Antibody variants against holo-[acyl-carrier-protein] synthase

The target is holo-[acyl-carrier-protein] synthase from Yersinia pseudotuberculosis serotype IB.

Target sequence: MAILGLGTDIVEISRIEAVVERTGERLARRILSPSEWQHYQQHQQPVRFLAKRFAVKEAAAKAFGTGIRNGLAFNQFEVVNDALGKPTLRLHSRAAELAVELGVKSLHVTLADERRYACATVIIES

Starting antibody Fv, numbered sequentially along each chain: VH: QVQLVQSGAEVKKPGASVKVSCKASGYTFTNNYMHWVRQAPGQGLEWVGWINPKNGDTFYAQKFRGRVTMTRDTSISTAYMELSRLRSDDTAVYYCARGPGEEGISYLDYWGRGTLVTVSS VL: QAVLTQPPSVSGAPGQRVTISCTGSSSKGSSFFSVHWYQQLPGTAPKLLIYGNNNRPSGVPDRFSGSKSGTSASLAITGLQAEDEADYYCQSTFPSSSATVFGGGTQLTVL

Folding the sequences together gives this model.
């Protein structure tokens, strides 16, 4: 098994707050999967939730090395917590196809936040 | 059984401060946010803010920023709300109410019985 | 400023159906998140009645139901009983301000 990619991203939470304030639901609709959207609608800290999800999905795109383009979209990288509460990624559509093309067998996700920032790291392996 | 037991009624003069306590039992205190909600006599519910007992983070409604401080003591599973520079329109019943954990849904499932704070001029 | 608007009062006879509306508005638009409902009997603390628009906690009779469409949410009570006489509050969060807000409350009177 080998590391195929590594990505990290740092998101300033106030920047996400400003976008939500300016555009309402548009950012969340673009970056969240249907199940994440349901959670977001009921979350008591929706801006922080969105910032954390954005950081993970940006980190994932960096780990794949492609950026969000050519049919790849943020909502294809669904963040799912396992039974222990650890974040994992479920891939859909073009993201799932790309993972197969690259020989990805597993993904590892970590996420941290502070008052002002959220940070995520994603590793993809064969 | 989840229980939230609040401190007794308080009478204060304008300009003073009050600190209301809320002791939690029947669950792991640090797993859930604690909210504070007030209700002036004959009036509706007004959200004051929350504290995350795990790390002490707080978020206050804009109306109360600069006058409210929420704290907790995890060793005795107790949350506190302190309101300073009291005015007569701060007269209300102050409720603590249990909110969700860090990834939970934003409803309030268990409530204290309330603490009447009377501010008389 | 984010506001949830409820009618100040509604009434019904025993056995009838009543509805209580909750309409959101803010200076940036009227989008708001899932709605939760609370019942407050006279002299008591509020009690969670409906969460996430339409879910009932254990112990809440199925004659209470909730729904949400666009900028409006509704609590319906069927088979109205004298014990339903109470104040009802909606609660939600407005994502543009991250503000948690209660509606002004609705006094239900049972004839």
């Amino acid at each position: 098994m080998a590391i195929l990619g590594l990505g990290t991203d740092i998101v300033e939470i106030s920047r996400i707050e400003a976008v939500v304030e300016r555009t309402g639901e548009r950012l969340a609709r673009r970056i969240l999967s249907p199940s994440e959207w349901q959670h977001y609608q009921q979350h008591q800290q929706p801006v922080r939730f969105l910032a954390k999800r954005f950081a993970v999905k940006e980190a994932a795109a960096k780990a794949f090395g492609t950026g969000i383009r050519n049919g790849l979209a943020f909502n294809q990288f669904e963040v799912v917590n396992d039974a222990l509460g650890k974040p994992t990624l479920r891939l859909h559509s073009r993201a799932a196809e790309l993972a197969v093309e690259l020989g990805v067998k597993s993904l590892h996700v970590t996420l941290a936040d502070e008052r002002r920032y959220a940070c995520a790291t994603v590793i993809i392996e064969s | 059984q989840v229980q939230l037991v609040q401190s007794g009624a308080e009478v204060k003069k304008p300009g003073a401060s009050v600190k209301v306590s809320c002791k939690a039992s029947g669950y792991t205190f640090t797993n859930n946010y604690m909210h504070w909600v007030r209700q002036a006599p004959g009036q509706g519910l007004e959200w004051v803010g929350w504290i995350n007992p795990k790390n002490g983070d707080t978020f206050y409604a804009q109306k109360f920023r600069g006058r409210v401080t929420m704290t907790r003591d995890t060793s005795i599973s107790t949350a506190y709300m302190e309101l300073s520079r009291l005015r007569s329109d701060d007269t209300a019943v102050y409720y603590c109410a249990r909110g969700p954990g860090e990834e939970g849904i934003s409803y309030l499932d268990y409530w204290g019985r309330g603490t009447l704070v009377t501010v008389s001029s | 400023q984010a506001v949830l608007t409820q009618p100040p009062s509604v009434s019904g006879a025993p056995g009838q159906r009543v509805t209580i509306s909750c309409t959101g508005s803010s200076s940036k638009g009227s989008s708001f998140f899932s709605v939760h409902w609370y019942q407050q009997l006279p002299g008591t603390a509020p009690k969670l009645l409906i969460y996430g628009n339409n879910n009932r906690p254990s112990g809440v009779p199925d004659r209470f139901s909730g729904s949400k469409s666009g900028t409006s949410a509704s609590l319906a009570i069927t088979g109205l009983q004298a014990e339903d006489e109470a104040d009802y509050y909606c609660q939600s969060t407005f994502p543009s301000s991250s503000a948690t807000v209660f509606g002004g409350g609705t006094q239900l009177t049972v004839l």

All structures here, and all verdicts on whether a substitution strengthens, weakens or maintains binding, are computed rather than measured.

What does light p.Ser98Asp, in CDR-L3, do to the starting design?

Result: It is expected to enhance affinity. Serine only grazes target Pro46 and Val47, whereas aspartate rests against target Gln45, so a longer polar side chain seems to reach this surface better. The heavy chain adjusts too: Trp50 gains packing and Gly104 a backbone hydrogen bond with target Gln44, while Pro100 and Glu102 lose contacts. This variant becomes the current lead.

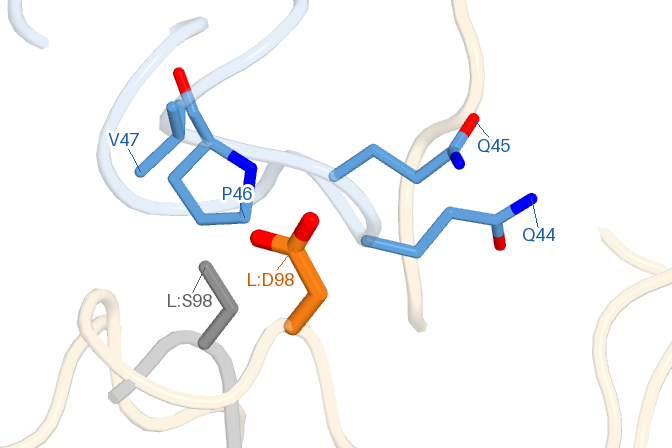
Light p.Ser98Asp near target Gln44 to Val47, with the old side chain gray, the new one orange and target residues blue. Only one of the repeated predictions is pictured each time, with dashes for its possible hydrogen bonds; the description keeps to bonds found in a majority of the models.

How does heavy p.Gly104Ser, in CDR-H3, compare with the current lead?

Result: A large reduction in affinity is expected. Glycine forms a backbone-to-backbone hydrogen bond with target Gln44, but with serine the antibody cannot be placed reliably on the target. The loop may need glycine's flexibility or small size here. Glycine stays.

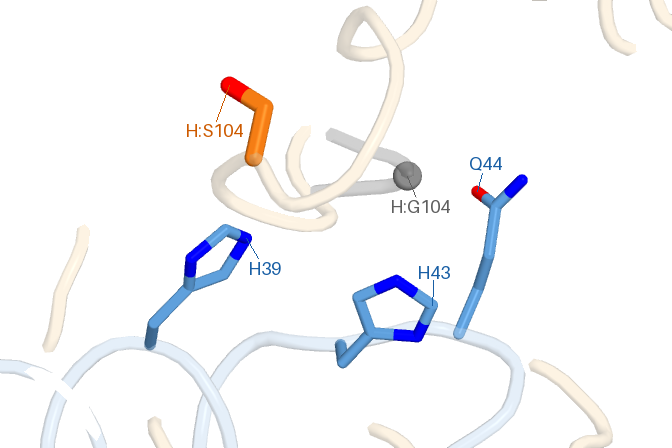
Heavy p.Gly104Ser laid onto the earlier design's pose, beside target His39, His43 and Gln44.

What follows from heavy p.Glu103Ser, one position earlier in that loop?

Result: Affinity is expected to fall sharply. In the current lead, the glutamate's backbone hydrogen-bonds to target His39; the variant has no dependable modelled complex. Serine has the same backbone, so that bond alone does not explain the loss, and glutamate's length or charge may matter. The substitution is dropped.

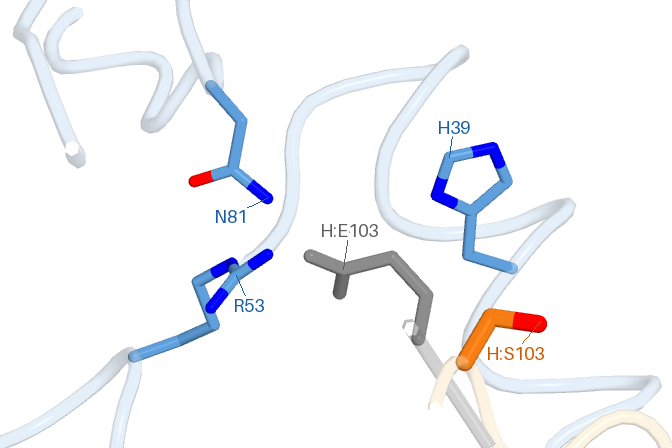
Heavy p.Glu103Ser with target His39, Arg53 and Asn81.

What is the effect of heavy p.Tyr33Arg, in CDR-H1?

Result: It is expected to reduce affinity greatly. Tyrosine lies against target Gln44, and with arginine no convincing binding arrangement emerges. A flat ring plausibly suits this neutral part of the target better than a flexible, positively charged chain. The current lead stands.

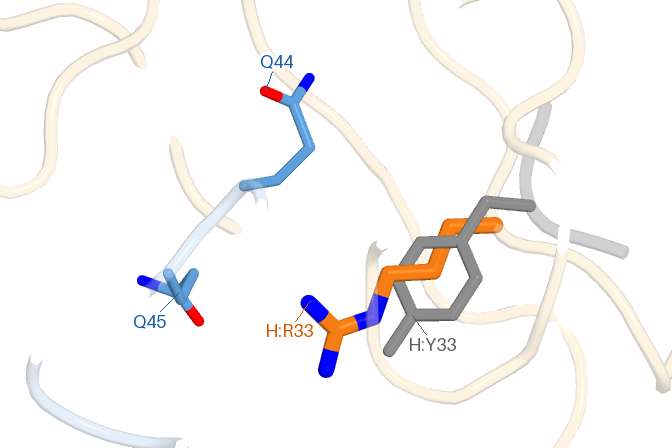
Heavy p.Tyr33Arg beside target Gln44 and Gln45.

How does the antibody fare with heavy p.Trp50Lys, in CDR-H2?

Result: Much weaker binding is predicted. Tryptophan spans target Gln44 and Gln45, while the lysine variant's position on the target is uncertain. The broad indole probably gives both glutamines a surface that a narrow, charged side chain cannot supply. Tryptophan is retained.

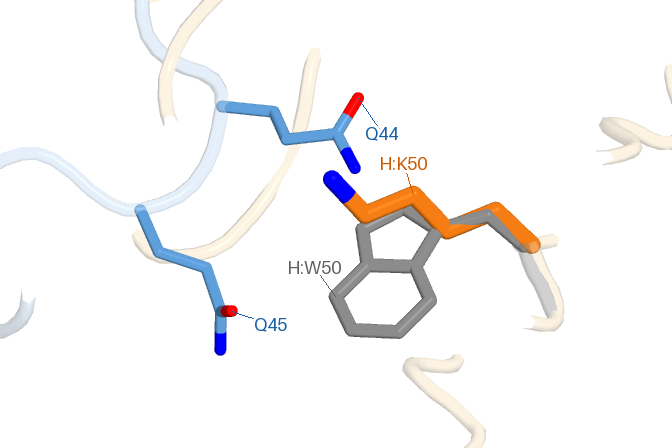
Heavy p.Trp50Lys superimposed on the earlier design's pose, with target Gln44 and Gln45.

What happens with light p.Phe33Leu, in CDR-L1?

Result: This substitution is expected to enhance affinity greatly. Leucine sits against target Tyr40, Gln41 and Pro46, just as phenylalanine does, so the contact partners do not account for the gain. A smaller, branched hydrophobic group may fit among them with less strain. The variant takes over as the current lead.

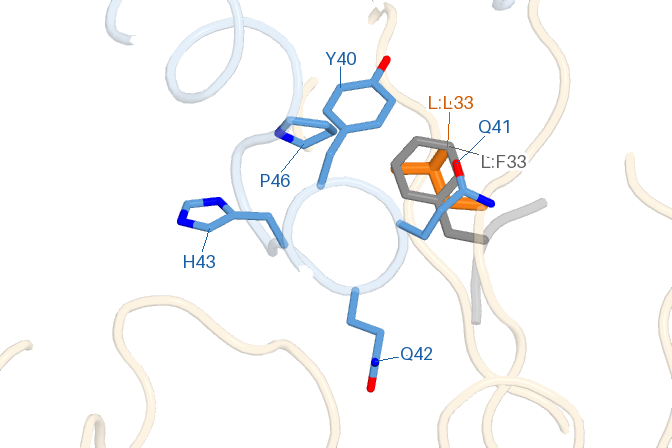
Light p.Phe33Leu among target Tyr40, Gln41, Gln42, His43 and Pro46.

What does light p.Ser96Arg, in CDR-L3, change?

Result: A steep drop in affinity is expected. Serine touches target Glu21, and arginine forms a salt bridge with it. However, light Lys28 loses its own salt bridge and packing with that glutamate, and light Pro95 leaves target Val20. The new charge pair appears to displace an existing one while disturbing nearby packing. Serine stays.

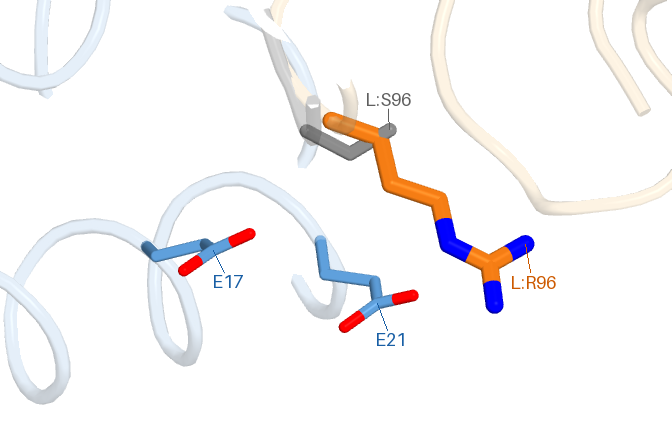
Light p.Ser96Arg with target Glu17 and Glu21.

How does heavy p.Tyr107Val, in CDR-H3, affect the design?

Result: It is expected to reduce affinity. Tyrosine only brushes target Gln42, and valine makes no lasting contact. Elsewhere in the loop, heavy Gly104 loses its bond to target Gln44 and heavy Ile105 leaves target His39, although heavy Pro100 and Glu102 regain contacts. Tyrosine may therefore help shape the loop, and it is kept.

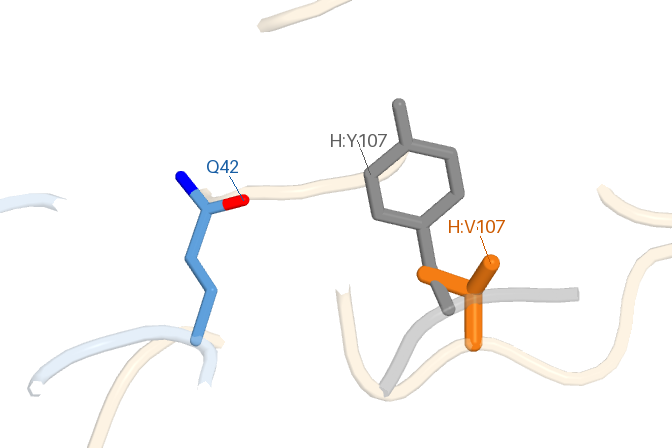
Heavy p.Tyr107Val near target Gln42.

What comes of combining heavy p.Gly99Ser, in CDR-H3, with light p.Pro95Ala, in CDR-L3?

Result: Together they are expected to enhance affinity. The new serine skims target Gln44, where glycine has no steady contact. Alanine trades proline's packing against target Val20 and Pro46 for faint contact with those residues, Tyr40 and Val47. Heavy Glu103 gains hydrogen bonds to target His43 and Asn81, while heavy Tyr33 and Ile105 lose packing. This comparison cannot divide the credit, and both substitutions enter the current lead.

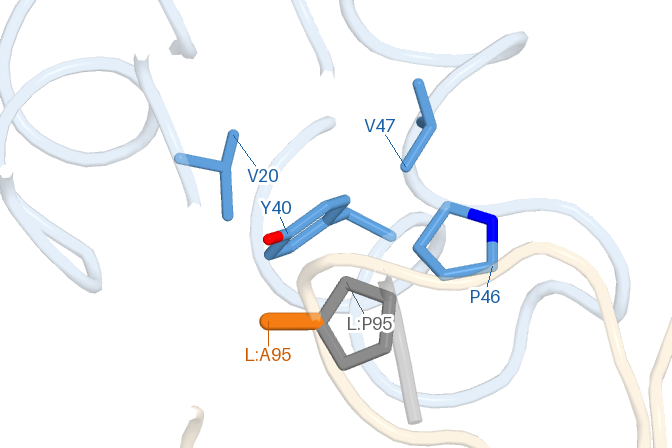
Light p.Pro95Ala with target Val20, Tyr40, Pro46 and Val47.

In this background, what does heavy p.Glu103Thr do?

Result: Predicted affinity is greatly reduced. Threonine still contacts target His39 and keeps the backbone hydrogen bond to target His43, but lacks glutamate's packing and hydrogen bond with target Asn81. Taken with the serine variant, this suggests that a short hydroxyl side chain cannot replace glutamate's reach or charge. Glutamate remains.

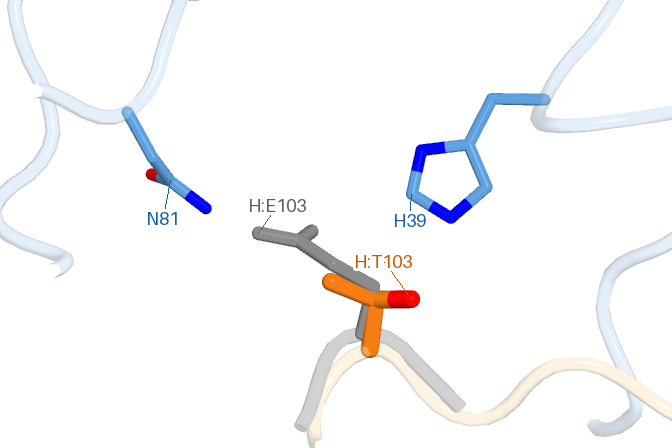
Heavy p.Glu103Thr beside target His39 and Asn81.

What happens when light p.Ala95Pro restores the proline, leaving heavy Ser99 in place?

Result: The reversal is expected to reduce affinity. Proline again presses against target Val20 and Pro46, which alanine only skims, but light Ser96 loses contact with target Val20 and light Ser34 with target Gln42. Alanine thus contributes in its own right, perhaps by letting neighbouring residues settle, and it is carried forward.

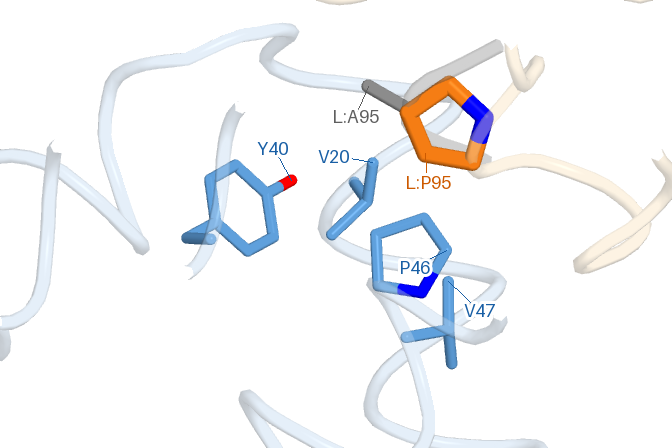
Light p.Ala95Pro near target Val20, Tyr40, Pro46 and Val47.

How do light p.Ser34Ala, in CDR-L1, and light p.Asp98Phe perform together?

Result: The pair is expected to reduce affinity substantially. Aspartate packs against target Gln45 and Val47 and hydrogen-bonds to the backbone of target Val47 and Arg48. Phenylalanine cannot form those bonds and makes only glancing contacts. Alanine keeps the backbone pairing with target Gln41 but loses serine's side-chain bond to it and the packing against target Gln42. Heavy-chain contacts also shift, and this variant alone cannot assign the loss. The pair is not adopted.

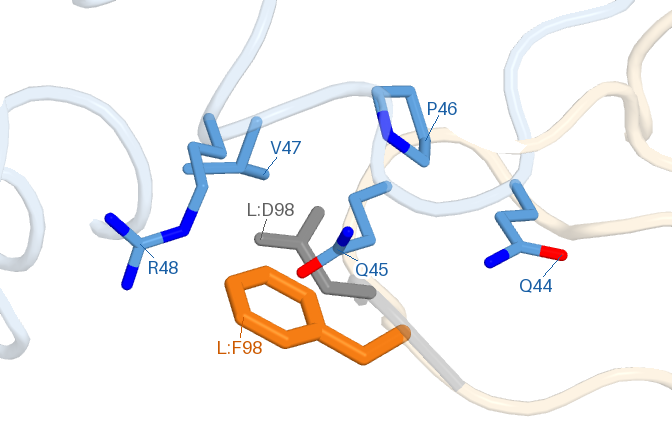
Light p.Asp98Phe alongside target Gln44 to Arg48.

What does light p.Ser34Ala do alone?

Result: Affinity is expected to stay about the same. The backbone hydrogen bond and packing with target Gln41 persist, so the hydroxyl's bond and the contact with target Gln42 seem dispensable. That points to light p.Asp98Phe as the main liability in the preceding pair, probably because a carboxylate suits the target's backbone amides. The current lead keeps serine.

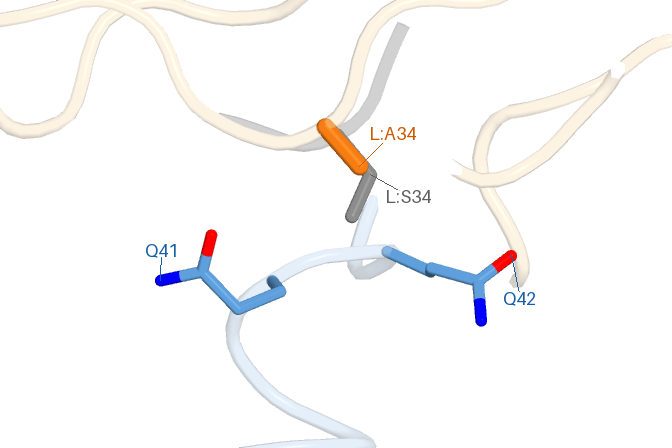
Light p.Ser34Ala with target Gln41 and Gln42.

What is the joint effect of heavy p.Ser106Lys, in CDR-H3, and light p.Ala95Leu?

Result: Far lower affinity is expected. In the current lead, the serine hydrogen-bonds to the backbone of target Gln42 through both its backbone and its hydroxyl, and the alanine just reaches the patch around target Val20 and Pro46. The variant yields no trustworthy complex. Either larger residue could crowd the interface, or lysine's charge could be unwelcome, but these causes cannot be separated. Neither substitution is kept.

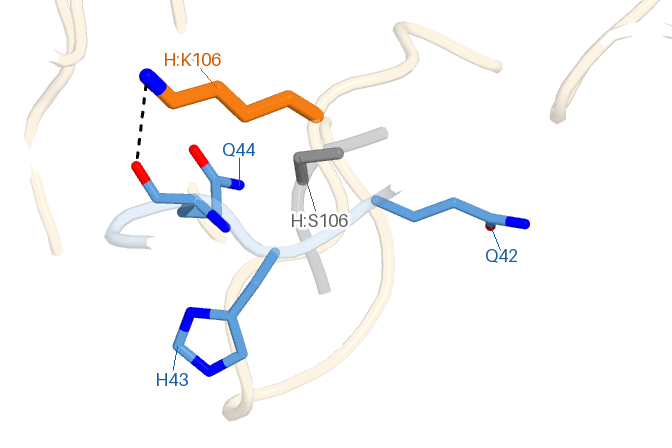
Heavy p.Ser106Lys near target Gln42, His43 and Gln44.

How does heavy p.Ser106Asn compare with the current lead?

Result: Little change in affinity is predicted. Asparagine preserves the backbone pairing with target Gln42 and lies along target Gln42, His43 and Gln44, which may offset the loss of serine's side-chain hydrogen bond. A somewhat larger neutral residue appears tolerable, but with no clear advantage, serine stays.

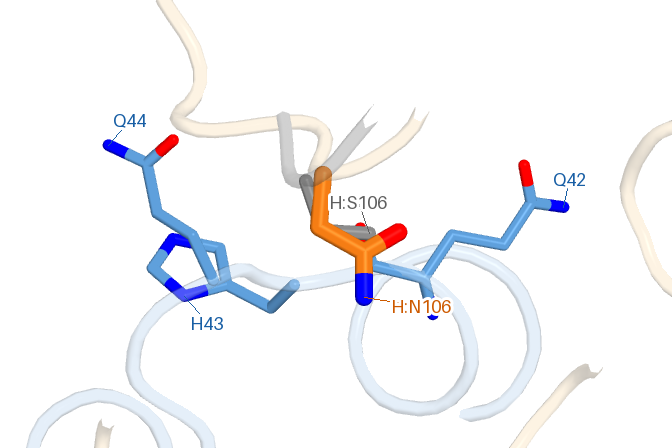
Heavy p.Ser106Asn beside target Gln42, His43 and Gln44.

What is the outcome of heavy p.Gly104His?

Result: It is expected to reduce affinity sharply. Histidine retains glycine's backbone bond with target Gln44, adds packing from target His43 to Gln45 and hydrogen-bonds to the latter. Meanwhile, heavy Glu103 loses its bonds to target His43 and Asn81. Since serine also fares poorly here, a side chain at this position may distort the loop at a cost that extra contacts cannot repay. Glycine is retained.

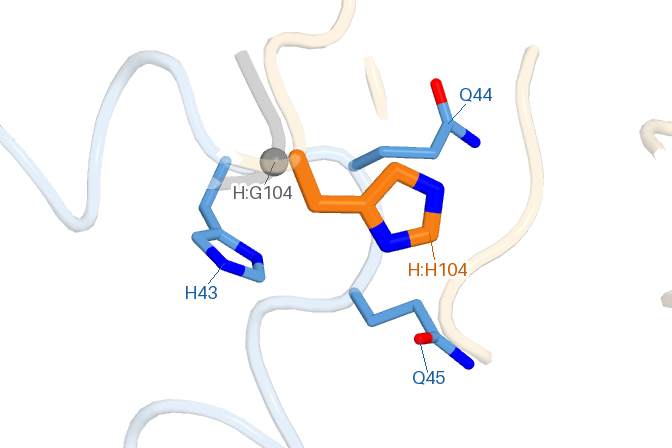
Heavy p.Gly104His with target His43, Gln44 and Gln45.

The best design overall carries heavy p.Gly99Ser with light p.Phe33Leu, p.Pro95Ala and p.Ser98Asp. Its interface is modelled with confidence, and it is expected to bind far more strongly than the starting design.

Final sequence: VH: QVQLVQSGAEVKKPGASVKVSCKASGYTFTNNYMHWVRQAPGQGLEWVGWINPKNGDTFYAQKFRGRVTMTRDTSISTAYMELSRLRSDDTAVYYCARSPGEEGISYLDYWGRGTLVTVSS VL: QAVLTQPPSVSGAPGQRVTISCTGSSSKGSSFLSVHWYQQLPGTAPKLLIYGNNNRPSGVPDRFSGSKSGTSASLAITGLQAEDEADYYCQSTFASSDATVFGGGTQLTVL

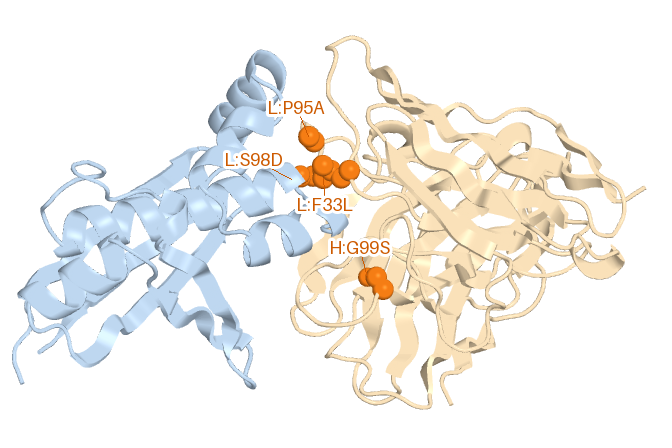
The whole final complex, with the target pale blue, the antibody pale orange and side chains that differ from the start as orange spheres.

The predictions favor a binder that follows the target from His39 to Arg48, pairing backbones through light Ser34 with target Gln41, heavy Ser106 with target Gln42 and heavy Gly104 with target Gln44. Light position 34 also accepts alanine and heavy position 106 asparagine, whereas heavy position 104 prefers glycine. Heavy Glu103 provides a long acidic side chain that reaches target Asn81. Around target Gln44 and Gln45, heavy His35 supplies a hydrogen bond and aromatic residues are favored at heavy positions 33 and 50, while heavy Tyr107 seems to support CDR-H3.

On the light chain, the predictions favor leucine at position 33 against target Tyr40, Gln41 and Pro46, alanine over proline at position 95, and aspartate at position 98 facing the backbone of target Val47 and Arg48. They argue against replacing the aromatics near target Gln44 with positive charges, shortening heavy Glu103, or placing an arginine at light position 96 to compete with light Lys28 for target Glu21. Against this target, an added contact appears worth little if it unsettles those around it.